Mutating a minibinder against a Streptomyces DUF296 protein

The target is a DUF296 domain-containing protein from Streptomyces.

Target sequence: MFSHSHALFVDANGVRGAGHLIPESVVLGAGVRAQLSIATDVQIEVHPDPETEMSLFTPRRIADTGRGEVAGMVCRIRPNVDLVNVIEFLADEQGWAGANVCGQIGSLIGGRLGQPDGSVVEVDGPATEVMFLDGSVRREDGRMRAHLQAHLVDRHGIVHSGRLVPGHNPVAMTYELMLTEAAR

Starting minibinder: GIVAELTGPGYPLELVISLINGRYRVMKAYGAYDSGNPRLDELVLDAFAEFVEKAKELEAIEDPDEFIEEITKAFREFLRELKELLDNN

Modelled complex:
Amino acid sequence: MFSHSHALFVDANGVRGAGHLIPESVVLGAGVRAQLSIATDVQIEVHPDPETEMSLFTPRRIADTGRGEVAGMVCRIRPNVDLVNVIEFLADEQGWAGANVCGQIGSLIGGRLGQPDGSVVEVDGPATEVMFLDGSVRREDGRMRAHLQAHLVDRHGIVHSGRLVPGHNPVAMTYELMLTEAAR
Amino acid sequence: GIVAELTGPGYPLELVISLINGRYRVMKAYGAYDSGNPRLDELVLDAFAEFVEKAKELEAIEDPDEFIEEITKAFREFLRELKELLDNN
Repeated sequence: MFSHSHALFVDANGVRGAGHLIPESVVLGAGVRAQLSIATDVQIEVHPDPETEMSLFTPRRIADTGRGEVAGMVCRIRPNVDLVNVIEFLADEQGWAGANVCGQIGSLIGGRLGQPDGSVVEVDGPATEVMFLDGSVRREDGRMRAHLQAHLVDRHGIVHSGRLVPGHNPVAMTYELMLTEAAR
Repeated sequence: GIVAELTGPGYPLELVISLINGRYRVMKAYGAYDSGNPRLDELVLDAFAEFVEKAKELEAIEDPDEFIEEITKAFREFLRELKELLDNN
């Protein structure tokens, strides 16, 4: 009886639940965009037992709100999975034309960040905390391509920023993601 | 989960709130707003910090649906302040 729009998936990358999010967004002049994204009918709840990661799929609707809903996905990604590659995979597997990253919390093993001048900053391990992640996935030349801007904090508290280099930014511990389907 | 995010040319702010054991908790608040106008940057970061503090106060709410209503109100108050700052600077 489980609906095709409310699915829980477990695989080598981790656990994910497909469902819907309610975004509330506004453009604030000068190109600034603000957004609040609420996962209303799919959630993954973490319990304190480290041997079991409880994946709680809790459908909850905000009925009568009048807010729009968009297709979305809430994910927990396992260690050593490349963050850029998994985001591309998730959008492609879901059959989306594209995706937007709308929320995250987690850490990477070090990090490699592309700079505007074409150079690459290497952030030393062990774990780096991802304080900010923004970007989108679109199909380019027949492949899903993610373009992600990140801010990482290293073990010394130094912030490094740049574009995540695909294949070179593996998850250190668990990593939580919220994605929405991109209309275009 | 609930995420509030501000993006734009060089303007990352992000607040992440997760549902843990039936209660919403602030998990991360990050702000590195850099518009090239240091006074505007300070004011925006102060407004964001105030929004984050409100979100932390709302953690006392036991009903997740009530939390969603209250955090949405707090976000809209933040947006009103932010719009004034951007319009006036």

All structures and mutation effects described here come from computer predictions evaluated at the interface, not from measurements.

The first candidate is I20V/N21V, with the starting design as the parent sequence. Binder I20, on strand 2, only grazes target E45 and V46, while the backbone of loop residue N21 hydrogen-bonds to target E45. The pair is predicted to be very harmful. No reliable bound structure emerges, so contacts cannot explain the loss, and neither mutation can be blamed alone.

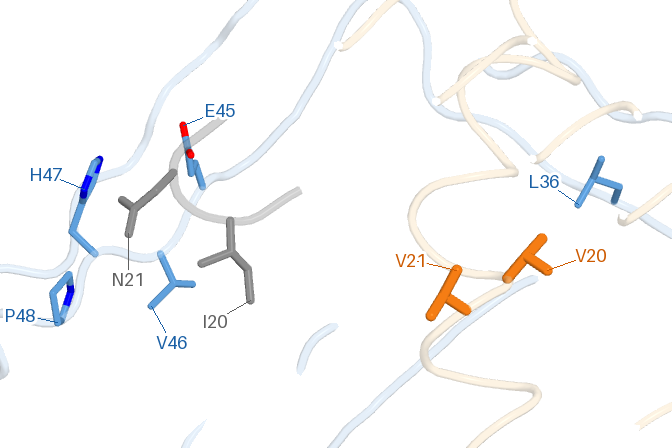
I20V/N21V overlaid on the parent's pose near target L36, E45, V46, H47 and P48, with old side chains gray, new ones orange and target residues blue. In every panel, a dashed line is a polar contact in that particular model; the discussion ignores those that don't recur across predictions.

V3L/P9Q changes binder V3, which pairs its strand 1 backbone with target S37 and rests against C102, G103 and M178, and binder P9, a loop residue touching target G31. This is a much poorer predicted binder, again with no trustworthy placement on the target. Leucine may crowd the space that valine fills, but losing the rigid proline could also be responsible.

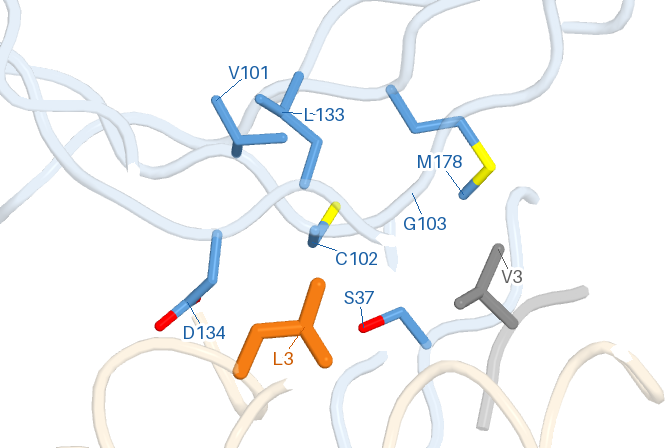
V3L overlaid on the parent's pose, near target S37, C102, G103 and M178.

G1M adds a side chain at the start of strand 1, where glycine offers only a backbone hydrogen bond to target A39. It is predicted to be very helpful and joins the parent sequence. Methionine keeps that bond and reaches target E176 and M178, while binder M27 gains contact with target F57. The long, flexible side chain probably covers surface that glycine leaves bare.

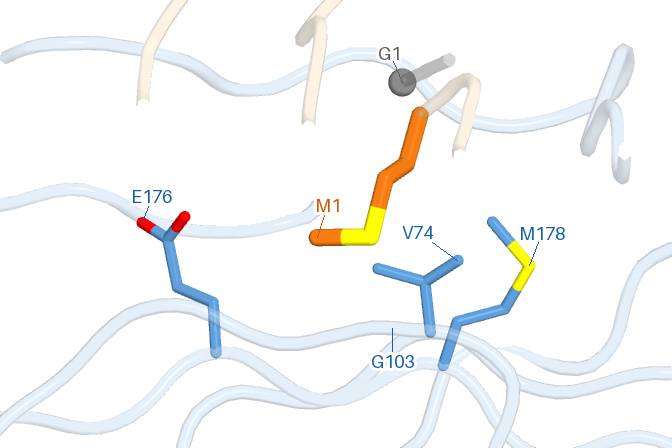
G1M with target V74, G103, E176 and M178.

F75Q replaces a helix 2 phenylalanine lying across target A34, Q35 and L36. The result is a far poorer predicted binder. Of those partners, glutamine keeps only L36, although binder L79 picks up target A34. A polar amide is probably a poor substitute for a broad ring on this largely nonpolar stretch of strand.

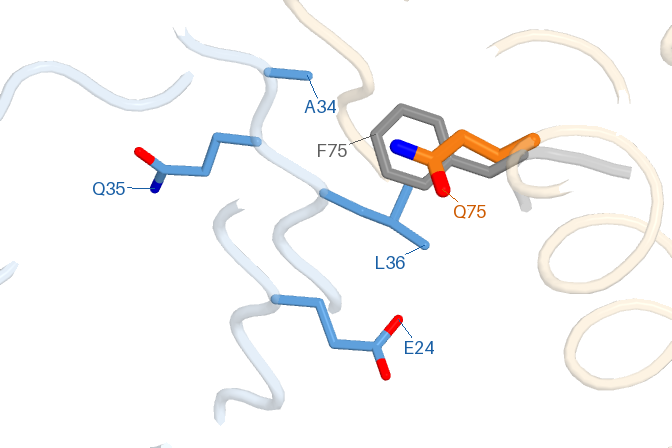
F75Q with target E24, A34, Q35 and L36.

In T7Q, the original strand 1 threonine pairs its backbone with target R33 and sits against F132 and D134. The mutation is predicted to be harmful. Glutamine retains the pairing and hydrogen-bonds to target D134, but the close packing against F132 and D134 goes. The new bond apparently does not repay the loss of a compact side chain's fit.

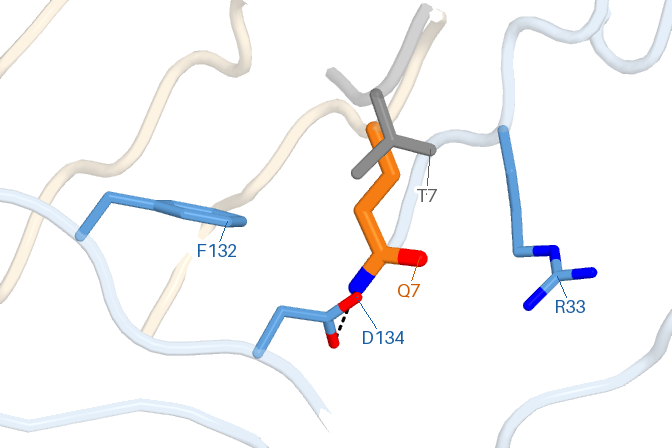
T7Q with target R33, F132 and D134.

L6V/S18Y alters strands 1 and 2. Binder L6 contacts target V32 and A34, and binder S18 hardly reaches target I44. This candidate is a better predicted binder, and both mutations are carried forward. V6 keeps only target A34, whereas Y18 nestles among target I44, F57, I105 and E176 and hydrogen-bonds to E176. Binder V16 and M27 also gain target I105, and binder M1 reaches target V74. Tyrosine plausibly suits a greasy patch with an acid at its edge, though this pair cannot apportion the credit.

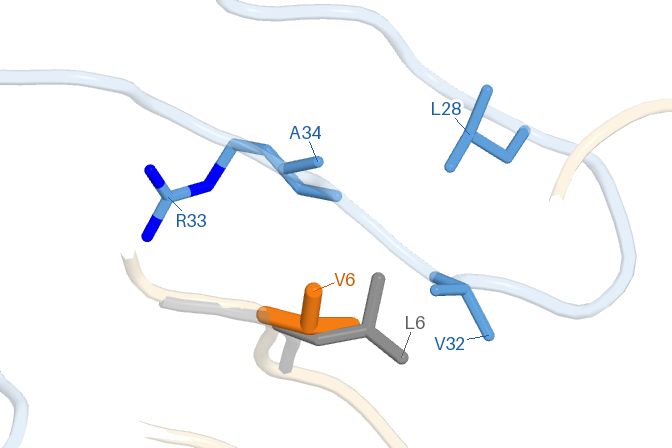
L6V with target L28, V32, R33 and A34.

Y18F removes the hydroxyl that bonds to target E176, leaving the ring that sits among I44, F57 and I105. This is predicted to be very harmful. Phenylalanine still touches target I44, I105 and E176, but loses the hydrogen bond and the F57 contact. The hydroxyl probably positions the ring while giving the carboxylate a polar partner.

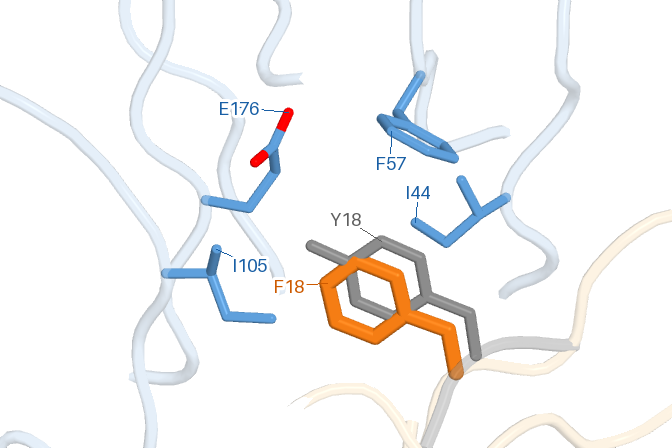
Y18F with target I44, F57, I105 and E176.

Farther along strand 2, I20M replaces an isoleucine that now leans on target F57. The swap is predicted to be harmless, with no real gain, so the parent sequence stays. Methionine keeps target F57 and adds I44, suggesting that either nonpolar side chain serves here.

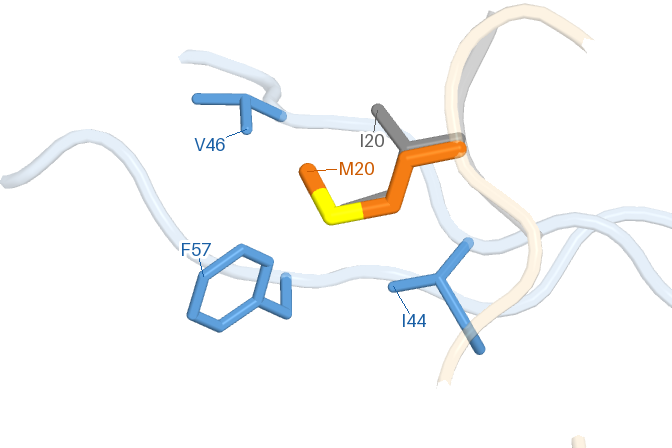
I20M with target I44, V46 and F57.

L86Y sits on helix 2, where leucine covers target L28 and V32. Predicted binding is about the same, and the mutation is not kept. Tyrosine touches the same residues, so this spot seems to accept a ring without rewarding it.

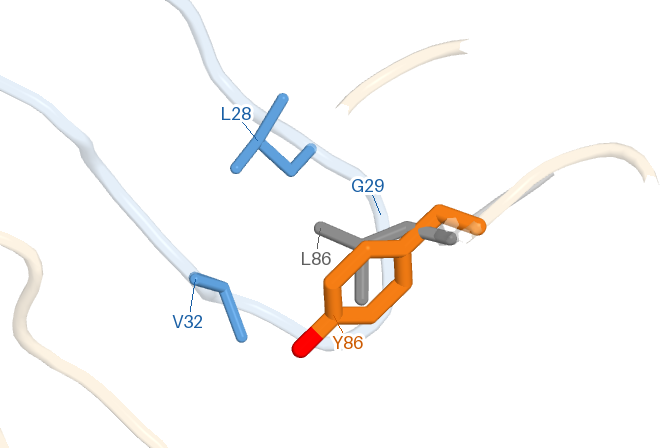
L86Y with target L28, G29 and V32.

P9Y exchanges the loop proline resting on target G31. It is predicted to be harmless, leaving the parent sequence unchanged. Tyrosine contacts target A30 and V32 instead, probably an even trade. Proline is therefore not essential in the predictions, which casts some suspicion on V3L in the earlier pair without clearing P9Q.

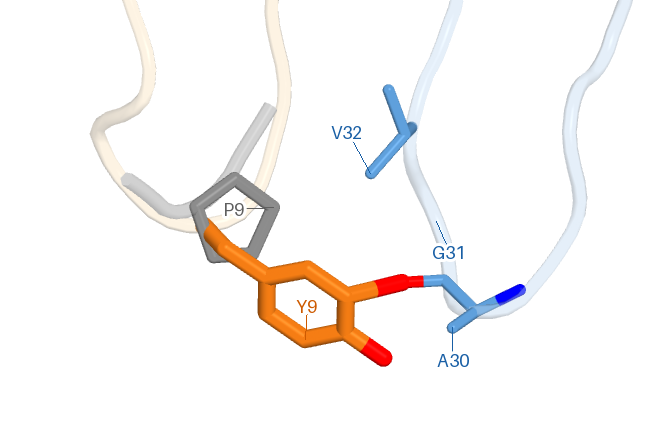
P9Y with target A30, G31 and V32.

T7I returns to the threonine paired with target R33 and packed against F132 and D134. It makes neither a better nor a poorer predicted binder, and T7 stays. Isoleucine preserves those contacts and adds packing against target R33. Threonine and isoleucine both branch at the beta carbon, unlike glutamine, so a strand-friendly shape seems to matter more here than a hydroxyl.

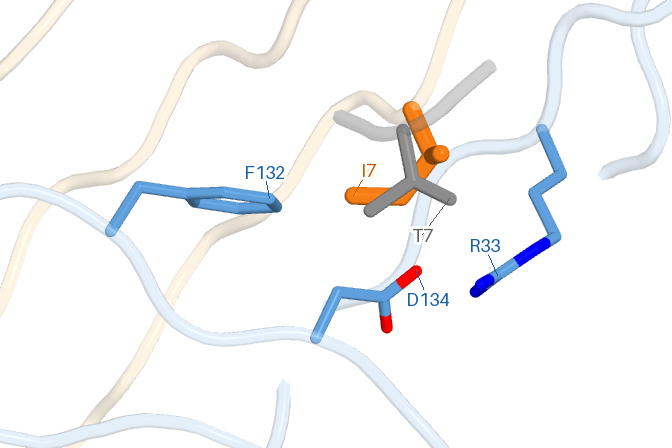
T7I with target R33, F132 and D134.

E14Q/Y18Q puts two glutamines on strand 2, where binder E14 touches target F132 and binder Y18 spans target I44, F57, I105 and E176. The combination is predicted to be harmful. Q14 hydrogen-bonds to the backbone of target C102. Q18 still bonds to target E176 but gives up the nonpolar partners. This suggests that the hydrogen bond alone is insufficient, although E14Q may share the blame.

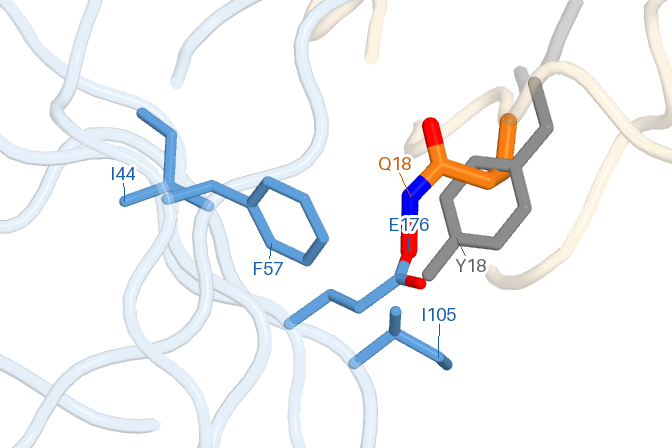
Y18Q with target I44, F57, I105 and E176.

L79Y/L86F enlarges two helix 2 leucines. Binder L79 only skims target E24, V26, L28 and A34, while binder L86 lies on target L28 and V32. Together the mutations are predicted to be harmless, and neither is adopted. Y79 settles against target V26, and F86 keeps leucine's partners. Extra bulk seems to buy little along this part of the helix.

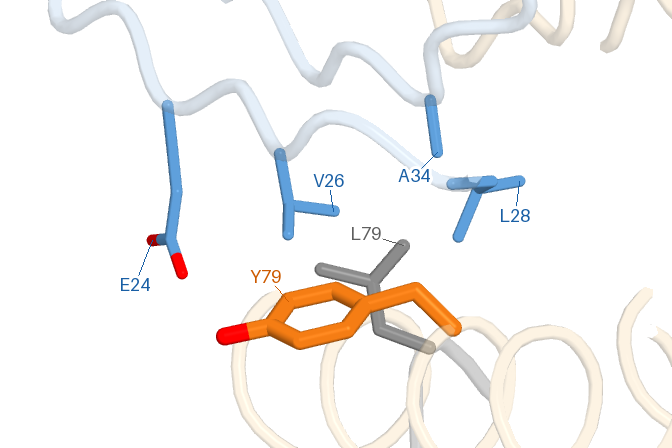
L79Y with target E24, V26, L28 and A34.

Y18L puts an aliphatic side chain in place of the tyrosine that bridges target I44, F57, I105 and E176. The candidate is a poorer predicted binder. Leucine reaches only target I44, and binder I20 loses target F57. It probably lacks both the reach and the polar tip that this site favors. The contacts do not explain why it costs less than phenylalanine.

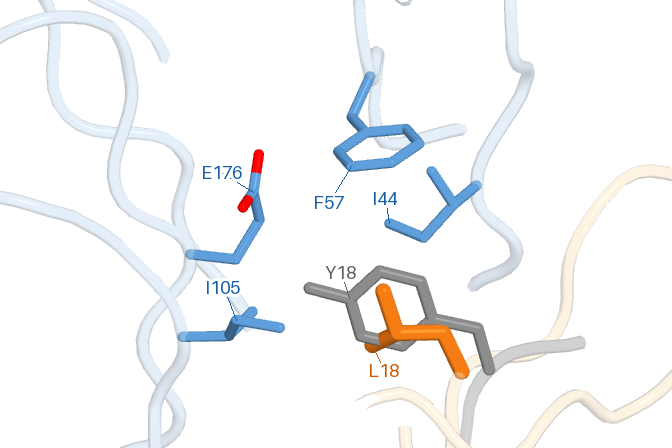
Y18L with target I44, F57, I105 and E176.

E5V/L82F changes strand 1 and helix 2. Binder E5 pairs its backbone with target Q35, touches F132 and lies near the similarly charged D134, while binder L82 contacts target L28. Predicted binding is essentially unchanged, so the parent sequence stands. V5 keeps the pairing and packing without the charge, and F82 adds target V32. The apparent repulsion may cost little, though the two mutations could also offset each other.

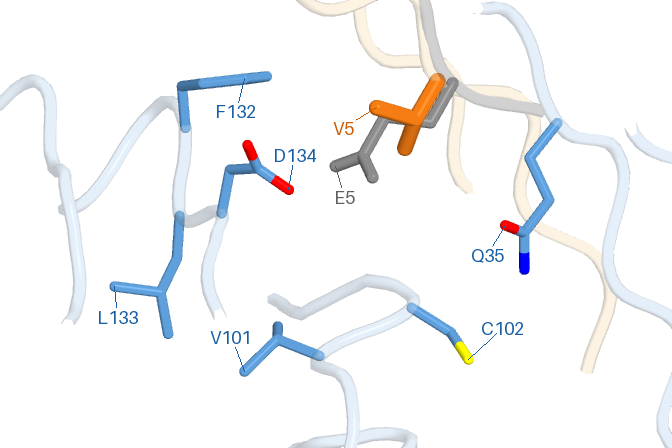
E5V with target Q35, F132 and D134 among its neighbors.

The best design overall carries G1M/L6V/S18Y. It is a far better predicted binder than the start, with a confidently modelled interface.

Final sequence: MIVAEVTGPGYPLELVIYLINGRYRVMKAYGAYDSGNPRLDELVLDAFAEFVEKAKELEAIEDPDEFIEEITKAFREFLRELKELLDNN

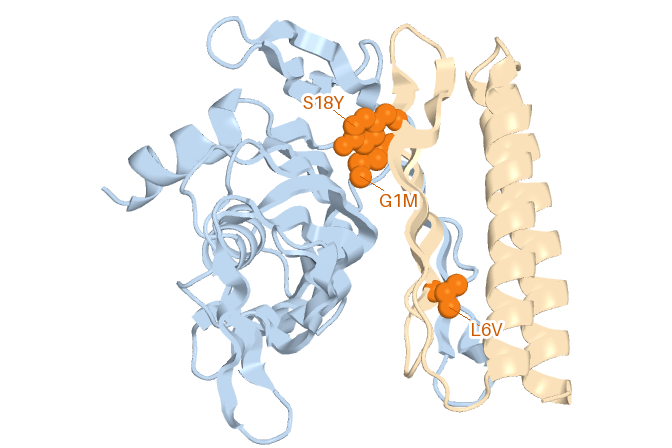
The whole final complex, with the target pale blue, the binder pale orange and the G1M/L6V/S18Y side chains as orange spheres.

Against this target, the predictions favor a binder whose first strand pairs with the target's backbone, with binder positions 1, 3, 5 and 7 meeting target A39, S37, Q35 and R33. Position 1 does much better with methionine reaching toward target M178 than with glycine. Position 7 prefers a beta-branched residue, threonine or isoleucine, against target F132 and D134.

They also favor two aromatic anchors. Binder position 18 does best with tyrosine, which combines a ring for target I44, F57 and I105 with a hydroxyl for E176. Binder position 75 prefers phenylalanine across target A34 to L36. Binder positions 5, 9, 20, 79, 82 and 86 tolerate the nonpolar or aromatic replacements E5V/L82F, P9Y, I20M, L79Y/L86F and L86Y, but gain nothing clear from them.

The predictions argue against glutamine at binder positions 7 and 75, and against giving up either the ring or the hydroxyl at 18. They also strongly disfavor I20V/N21V and V3L/P9Q, without showing which member of each pair does the damage.